# Substitutions in a minibinder against archaeal prefoldin subunit alpha

The starting design is a 69-residue minibinder, and its target is prefoldin subunit alpha, part of an archaeal chaperone. All structures and binding effects described here are computed, and none has been measured.

Target sequence: MLVNMPKKKATKKKEETTESKKDSESSKAEPLSAKGKPLSTAAKLQTPEENIKLEQNKYIQLQLLDQQIKQVQQYLQTFDQQLVEIRSVISSLKELSTLKKGDQILAPIASGIFIKAKLEDNQEVRVNVGSSTVVTKSIEGAIKMLQEQEAEITQYRNDTLVKFNELMHQAEALQG

Starting design: MNIPLPSNGKPPTEEDLREVRRRLEERFKSPVRLQEFVPPLYEFFLLNRDPDYTEADGLIFPSGRVLEF

A model of the two together, with the target as the first chain:
Amino acid sequence: MLVNMPKKKATKKKEETTESKKDSESSKAEPLSAKGKPLSTAAKLQTPEENIKLEQNKYIQLQLLDQQIKQVQQYLQTFDQQLVEIRSVISSLKELSTLKKGDQILAPIASGIFIKAKLEDNQEVRVNVGSSTVVTKSIEGAIKMLQEQEAEITQYRNDTLVKFNELMHQAEALQG
Amino acid sequence: MNIPLPSNGKPPTEEDLREVRRRLEERFKSPVRLQEFVPPLYEFFLLNRDPDYTEADGLIFPSGRVLEF
């Protein structure tokens, strides 16, 4: 569940590498925290030094939360951009399927530059599926593939939005 | 990029993650660190770009799909 603390750094190159080691051993809670104080001070009588440490820890937690919130916001923006692009490609594929052999089209050759072409075949398209690998798919098959990608990104965007709201609530609770 | 994972939408196993890291390292020619994000998603970091891994270089979906930033 909460394995997002890469505490150790264990074997980094040398002892300066101990940044991972610092997390593991610095996580040692003070054993004296179990020392009981008078019950009448159960409202936590704290010294000024203890109060300063509590505020420093709160500030550090707020900084970490702010960093995570900004990262999550960027991921949400990337998901939204991907979804817009996927939907645009699906729309273009649907339009392509309504054309006939011999219809004149504009074929892109570079960003914003097109040439006139005649549609030779609207039964299949070539799809780059990564790593310079191109496969042939029917137009319907390409649309289904893109719809599956759209659904996948939508699901994780929604989960990421839930995470964003949780981080916002945590930050609000720390502030107060 | 798509790295086939047998998890079928479930969180990847340690073996799955080892294979994903290996393929990412081969593709990007960089040591790679993986970090769990919102389960079952993982972040990946290209350590040649960012040895302190402060900004992720992409996400890995349980389907094996890789999203580069």

The binder lays its strands and loops across the target's helices. Binder residues F37, E43, L59 and F69 surround target Y75, with E43 forming a hydrogen bond to it. Binder L59, F61 and L67 meet target F79, while P40, L41, F61 and P62 gather around target Y156. Binder T54 hydrogen-bonds through backbone to target Q71, and binder S63 bonds to target E152.

Each trial changes the binder and is compared with the best design so far.

## 1. What does F37→Y do to binding?

Prediction: Computed binding goes down. Binder F37, on the first strand, rests against target V72, Y75 and T160, whereas the tyrosine variant cannot be placed reliably. The added hydroxyl may be too polar or too bulky for this spot. F37 stays.

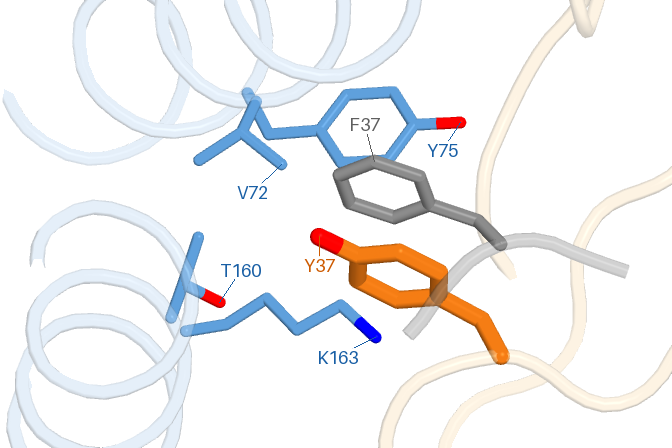
F37→Y beside target V72, Y75, T160 and K163, with the old side chain gray, the new one orange and target residues blue. Dashes in these pictures mark polar contacts in a single prediction; the text goes by what most predictions agree on, which may be fewer bonds.

## 2. How does F69→A fare?

Prediction: It is predicted to weaken binding. F69, the binder's last residue, lies against target Y75 and T78, and with alanine the binding arrangement becomes uncertain. A methyl group probably cannot cover the surface that the ring does. F69 is retained.

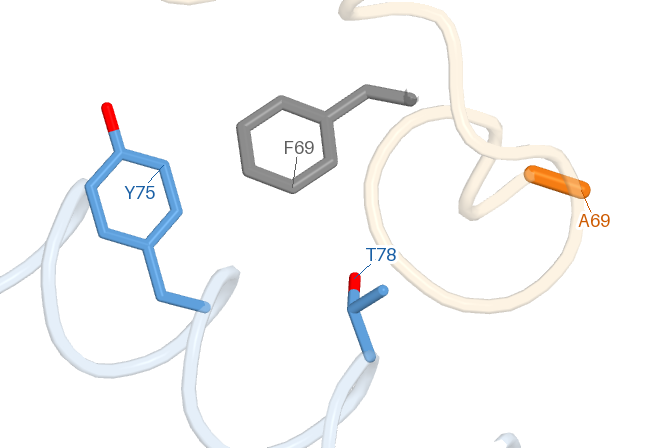
F69→A overlaid on the earlier design's pose, with target Y75 and T78.

## 3. What follows from E36→A?

Prediction: Computed binding falls. Binder E36, on the first strand, has no lasting contact with the target, yet the alanine variant has no dependable placement. The contacts do not explain this, and the substitution is dropped.

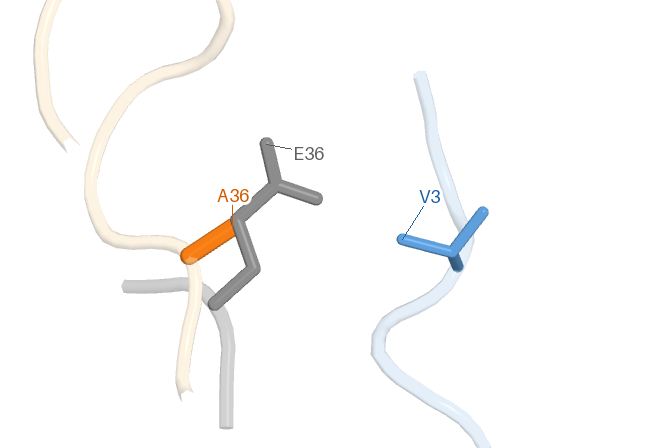
E36→A overlaid on the earlier design's pose, near target V3.

## 4. What is the effect of K29→G?

Prediction: It is predicted to strengthen binding. Neither lysine nor glycine at this binder loop position touches the target consistently, but the binder shifts its position. Glycine allows more backbone conformations, so the benefit could be indirect. G29 is carried forward.

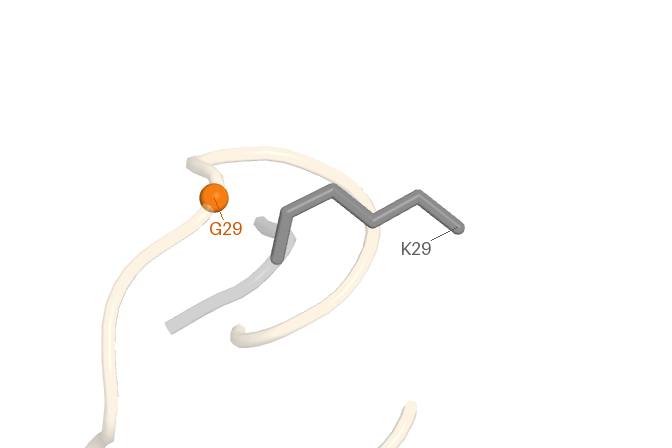
K29→G, with no target residue close enough to be drawn.

## 5. What happens with L67→K?

Prediction: Computed binding drops sharply. Binder L67, on the fourth strand, sits against target T78, F79 and Q82, while the lysine variant finds no clear way to sit. Bringing a charge against the ring of F79 is probably costly, especially if it is shielded from water. Lysine is not adopted.

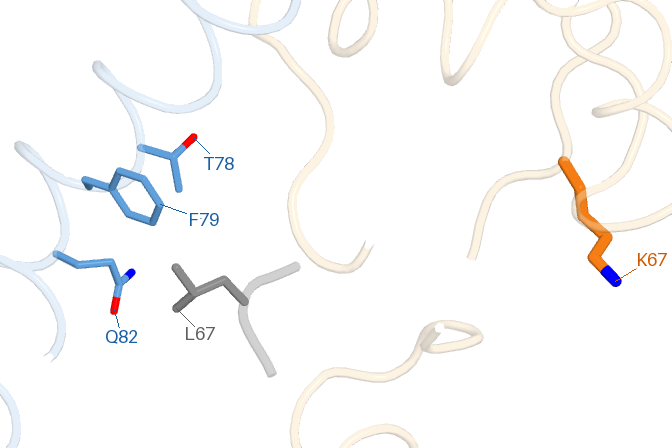
L67→K overlaid on the earlier design's pose, with target T78, F79 and Q82.

## 6. How does L67→I compare?

Prediction: Computed binding is about unchanged. Isoleucine keeps leucine's contacts with target F79 and Q82 but loses T78. Together with the lysine result, this suggests that nonpolar character matters more here than exact branching. The best design so far keeps L67.

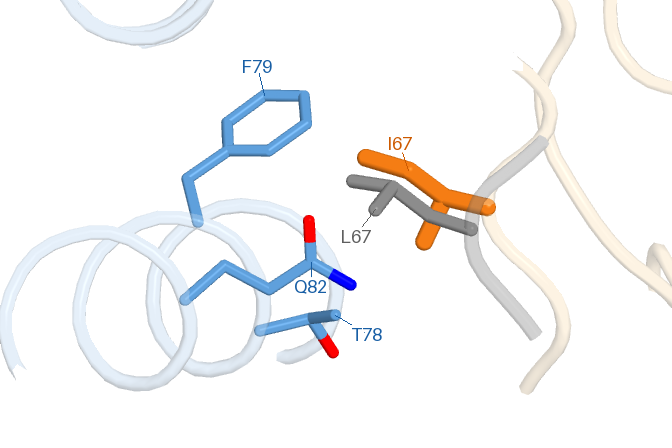
L67→I beside target T78, F79 and Q82.

## 7. What does Q35→E change?

Prediction: It is predicted to weaken binding greatly. Binder Q35, on the first strand, makes no regular contact with the target, and with glutamate the complex is no longer modelled with confidence. The substitution adds a negative charge with little change in shape, but no contact accounts for the loss. Q35 remains.

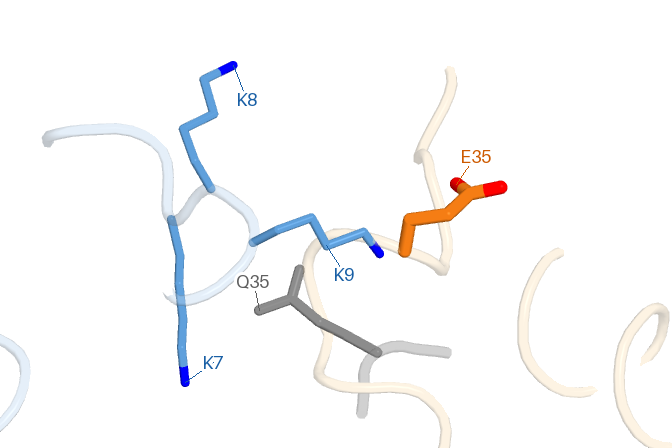
Q35→E overlaid on the earlier design's pose, near target K7, K8 and K9.

## 8. What do N2→Y and L67→I do together?

Prediction: Computed binding goes up. Near the binder's N terminus, N2 grazes target V129, G130 and S131, whereas Y2 lightly touches V129, Q149 and E152. Binder I67 holds on to target F79 but lacks leucine's contacts with T78 and Q82.

Since L67→I alone makes little difference, the gain may come from the tyrosine or from the combination. Both substitutions are carried forward.

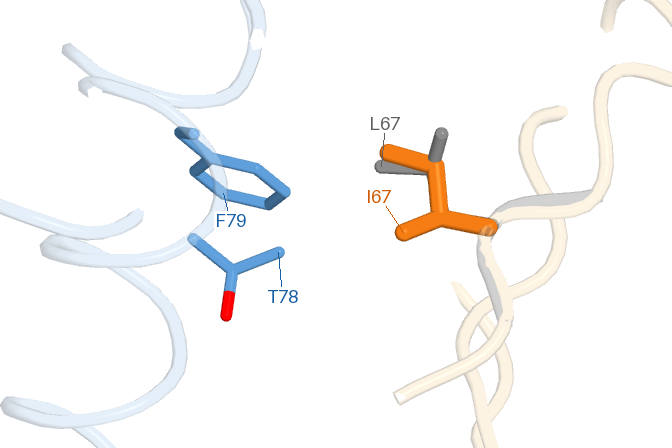
L67→I beside target T78 and F79, with the old binder overlaid on the new pose.

## 9. What comes of L59→F?

Prediction: It is predicted to weaken binding. On the binder's third strand, phenylalanine meets target Y75 and F79 just as leucine does, but the binder moves. Binder F37 gains contact with target K163 and I67 with Q82, while binder V38 loses K163 and T54 loses its backbone hydrogen bond to Q71. The larger ring may push the binder out of a better fit. L59 stays.

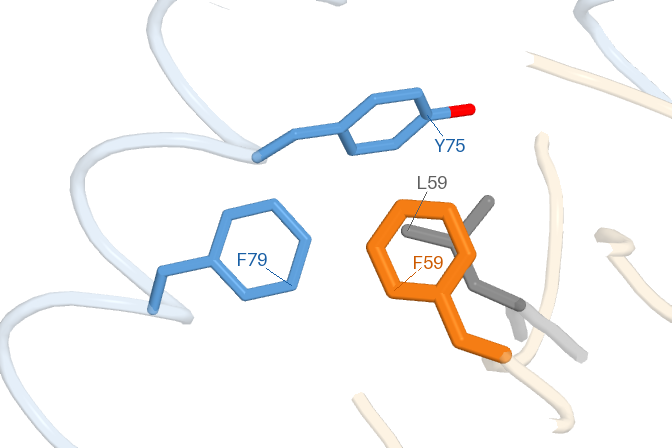
L59→F beside target Y75 and F79.

## 10. How does binding respond to P62→L?

Prediction: Computed binding goes down steeply. Binder P62 lies against target Y156 from the loop between the third and fourth strands, and the leucine variant has no trustworthy placement. Proline probably both shapes this turn and offers a compact surface to the tyrosine ring. P62 is kept.

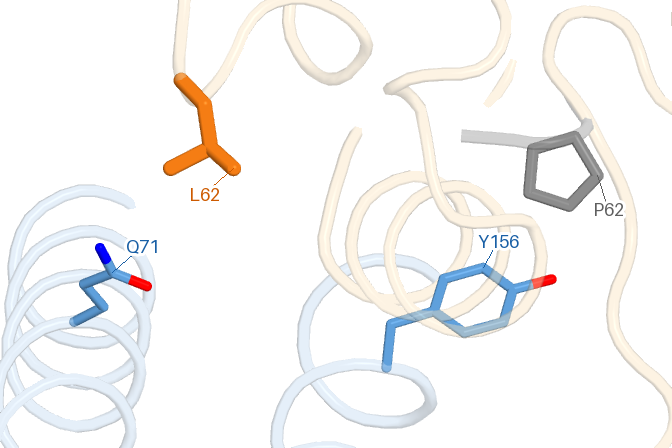
P62→L overlaid on the earlier design's pose, with target Q71 and Y156.

## 11. What is the result of F37→R?

Prediction: A large fall in binding is predicted. With arginine replacing the binder's ring against target V72, Y75 and T160, the docking becomes uncertain. Both tyrosine and arginine add polarity and length, so this site appears to prefer a nonpolar group of phenylalanine's size. F37 again stays.

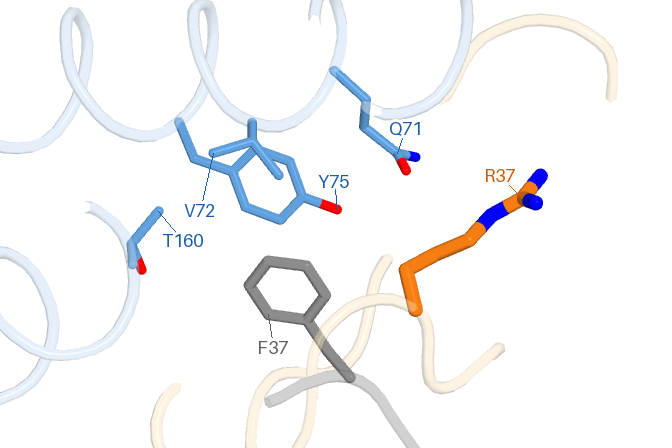
F37→R beside target Q71, V72, Y75 and T160.

## 12. What does P40→G do?

Prediction: Computed binding rises. In the loop between the binder's first two strands, P40 presses against target Y156, while glycine only brushes it. Binder V38 moves from target K163 to Y156, F37 gains contact with K163, and S63 adds a backbone hydrogen bond to target E152. A smaller, more flexible residue may let its neighbors settle into a better fit. G40 is carried forward.

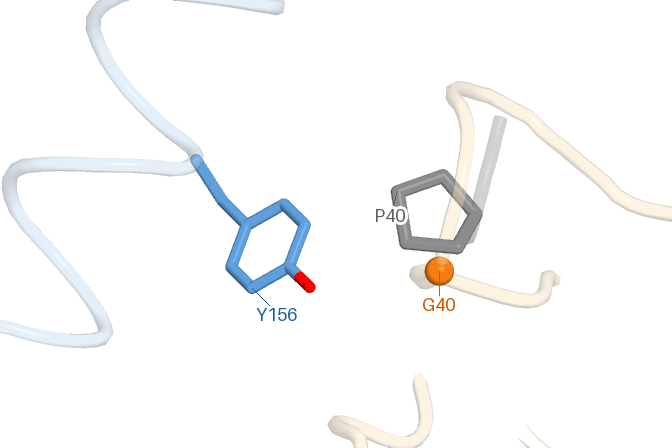
P40→G beside target Y156.

## 13. How does Y2→S fare?

Prediction: Computed binding stays roughly level. In the best design so far, binder Y2 lies against target Q149 and hydrogen-bonds to it. Serine instead skims target V129, G130 and S131, and the binder shifts. The tyrosine's contacts therefore seem dispensable in this design, which cautions against crediting them for the gain in trial 8. Y2 is retained.

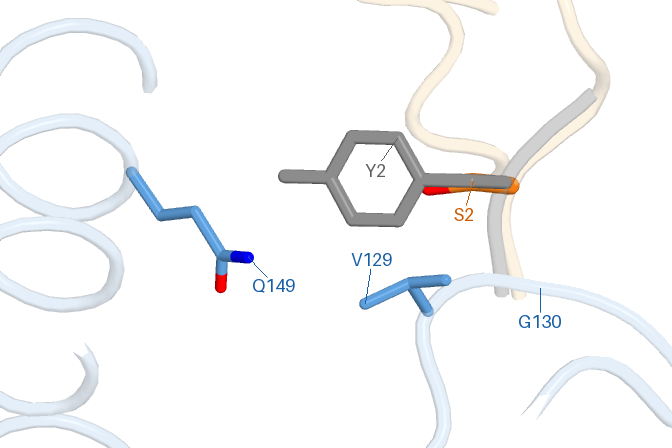
Y2→S with target V129, G130 and Q149.

## 14. What happens with G40→L?

Prediction: It is predicted to weaken binding severely. Binder G40 makes only glancing contact with target Y156, and the leucine variant cannot be positioned with any certainty. With glycine preferred to both proline and leucine, this loop seems to need flexibility or little bulk. G40 remains.

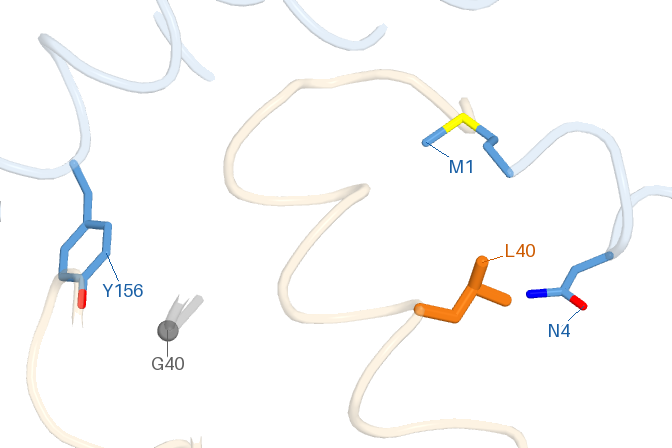
G40→L overlaid on the earlier design's pose, with target M1, N4 and Y156.

## 15. What is the effect of L41→W?

Prediction: Computed binding drops a long way. Binder L41, on the second strand, fits against target Y156, but tryptophan only grazes Y156, D159 and T160, and the binder shifts. Binder S63 gains a hydrogen bond to target Y156. However, binder Y2 loses its bond to Q149, V38 loses Y156 and F61 loses E152. The large indole probably displaces the residues around it. L41 stays.

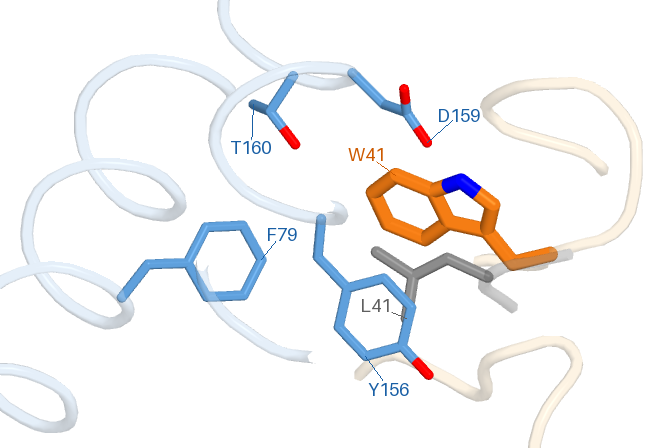
L41→W with target F79, Y156, D159 and T160.

## The best design overall

The design from trial 12 is the best, carrying N2→Y, K29→G, P40→G and L67→I. It is predicted to bind far more strongly than the starting design, and its interface is modelled with confidence.

Final design: MYIPLPSNGKPPTEEDLREVRRRLEERFGSPVRLQEFVPGLYEFFLLNRDPDYTEADGLIFPSGRVIEF

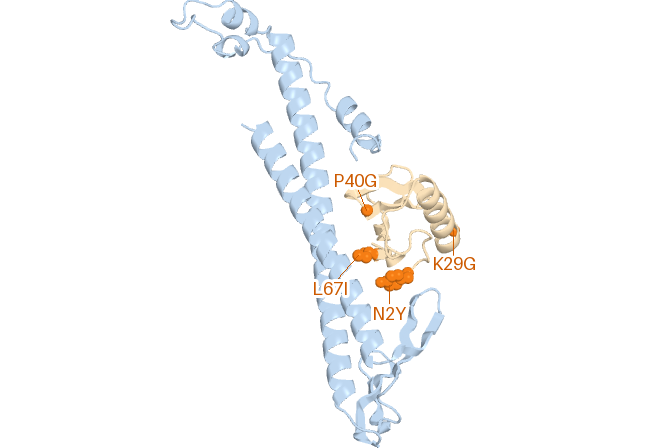
The whole final complex, with the target pale blue, the binder pale orange and the side chains that differ from the start as orange spheres.

## What this target wants from a binder

The predictions favor closely fitted nonpolar side chains around target Y75, F79 and Y156. On the binder, that means phenylalanine at 37 and 69 against Y75, leucine at 59 against Y75 and F79, and leucine or isoleucine at 67 against F79. Around Y156, they favor leucine at 41 and proline at 62, with glycine at 40 apparently making room for V38. Binder F61 spans F79 and Y156, though no trial tests it.

Hydrogen bonds complete the modelled interface: binder E43 to target Y75, T54 to Q71, S63 to E152, and R65 to Q82 and Q149. These binder positions are also untested. Binder position 2 accepts tyrosine or serine, and glycine is favored over lysine at 29, away from the interface.

The predictions argue against adding charge at binder 37 or 67, a hydroxyl at 37, or bulk at 40, 41 or 59. They also disfavor trimming F69 to alanine and replacing P62 with leucine. Binder Q35 and E36 are best left in place, since the substitutions tried there lower computed binding even though neither residue holds a steady contact with the target.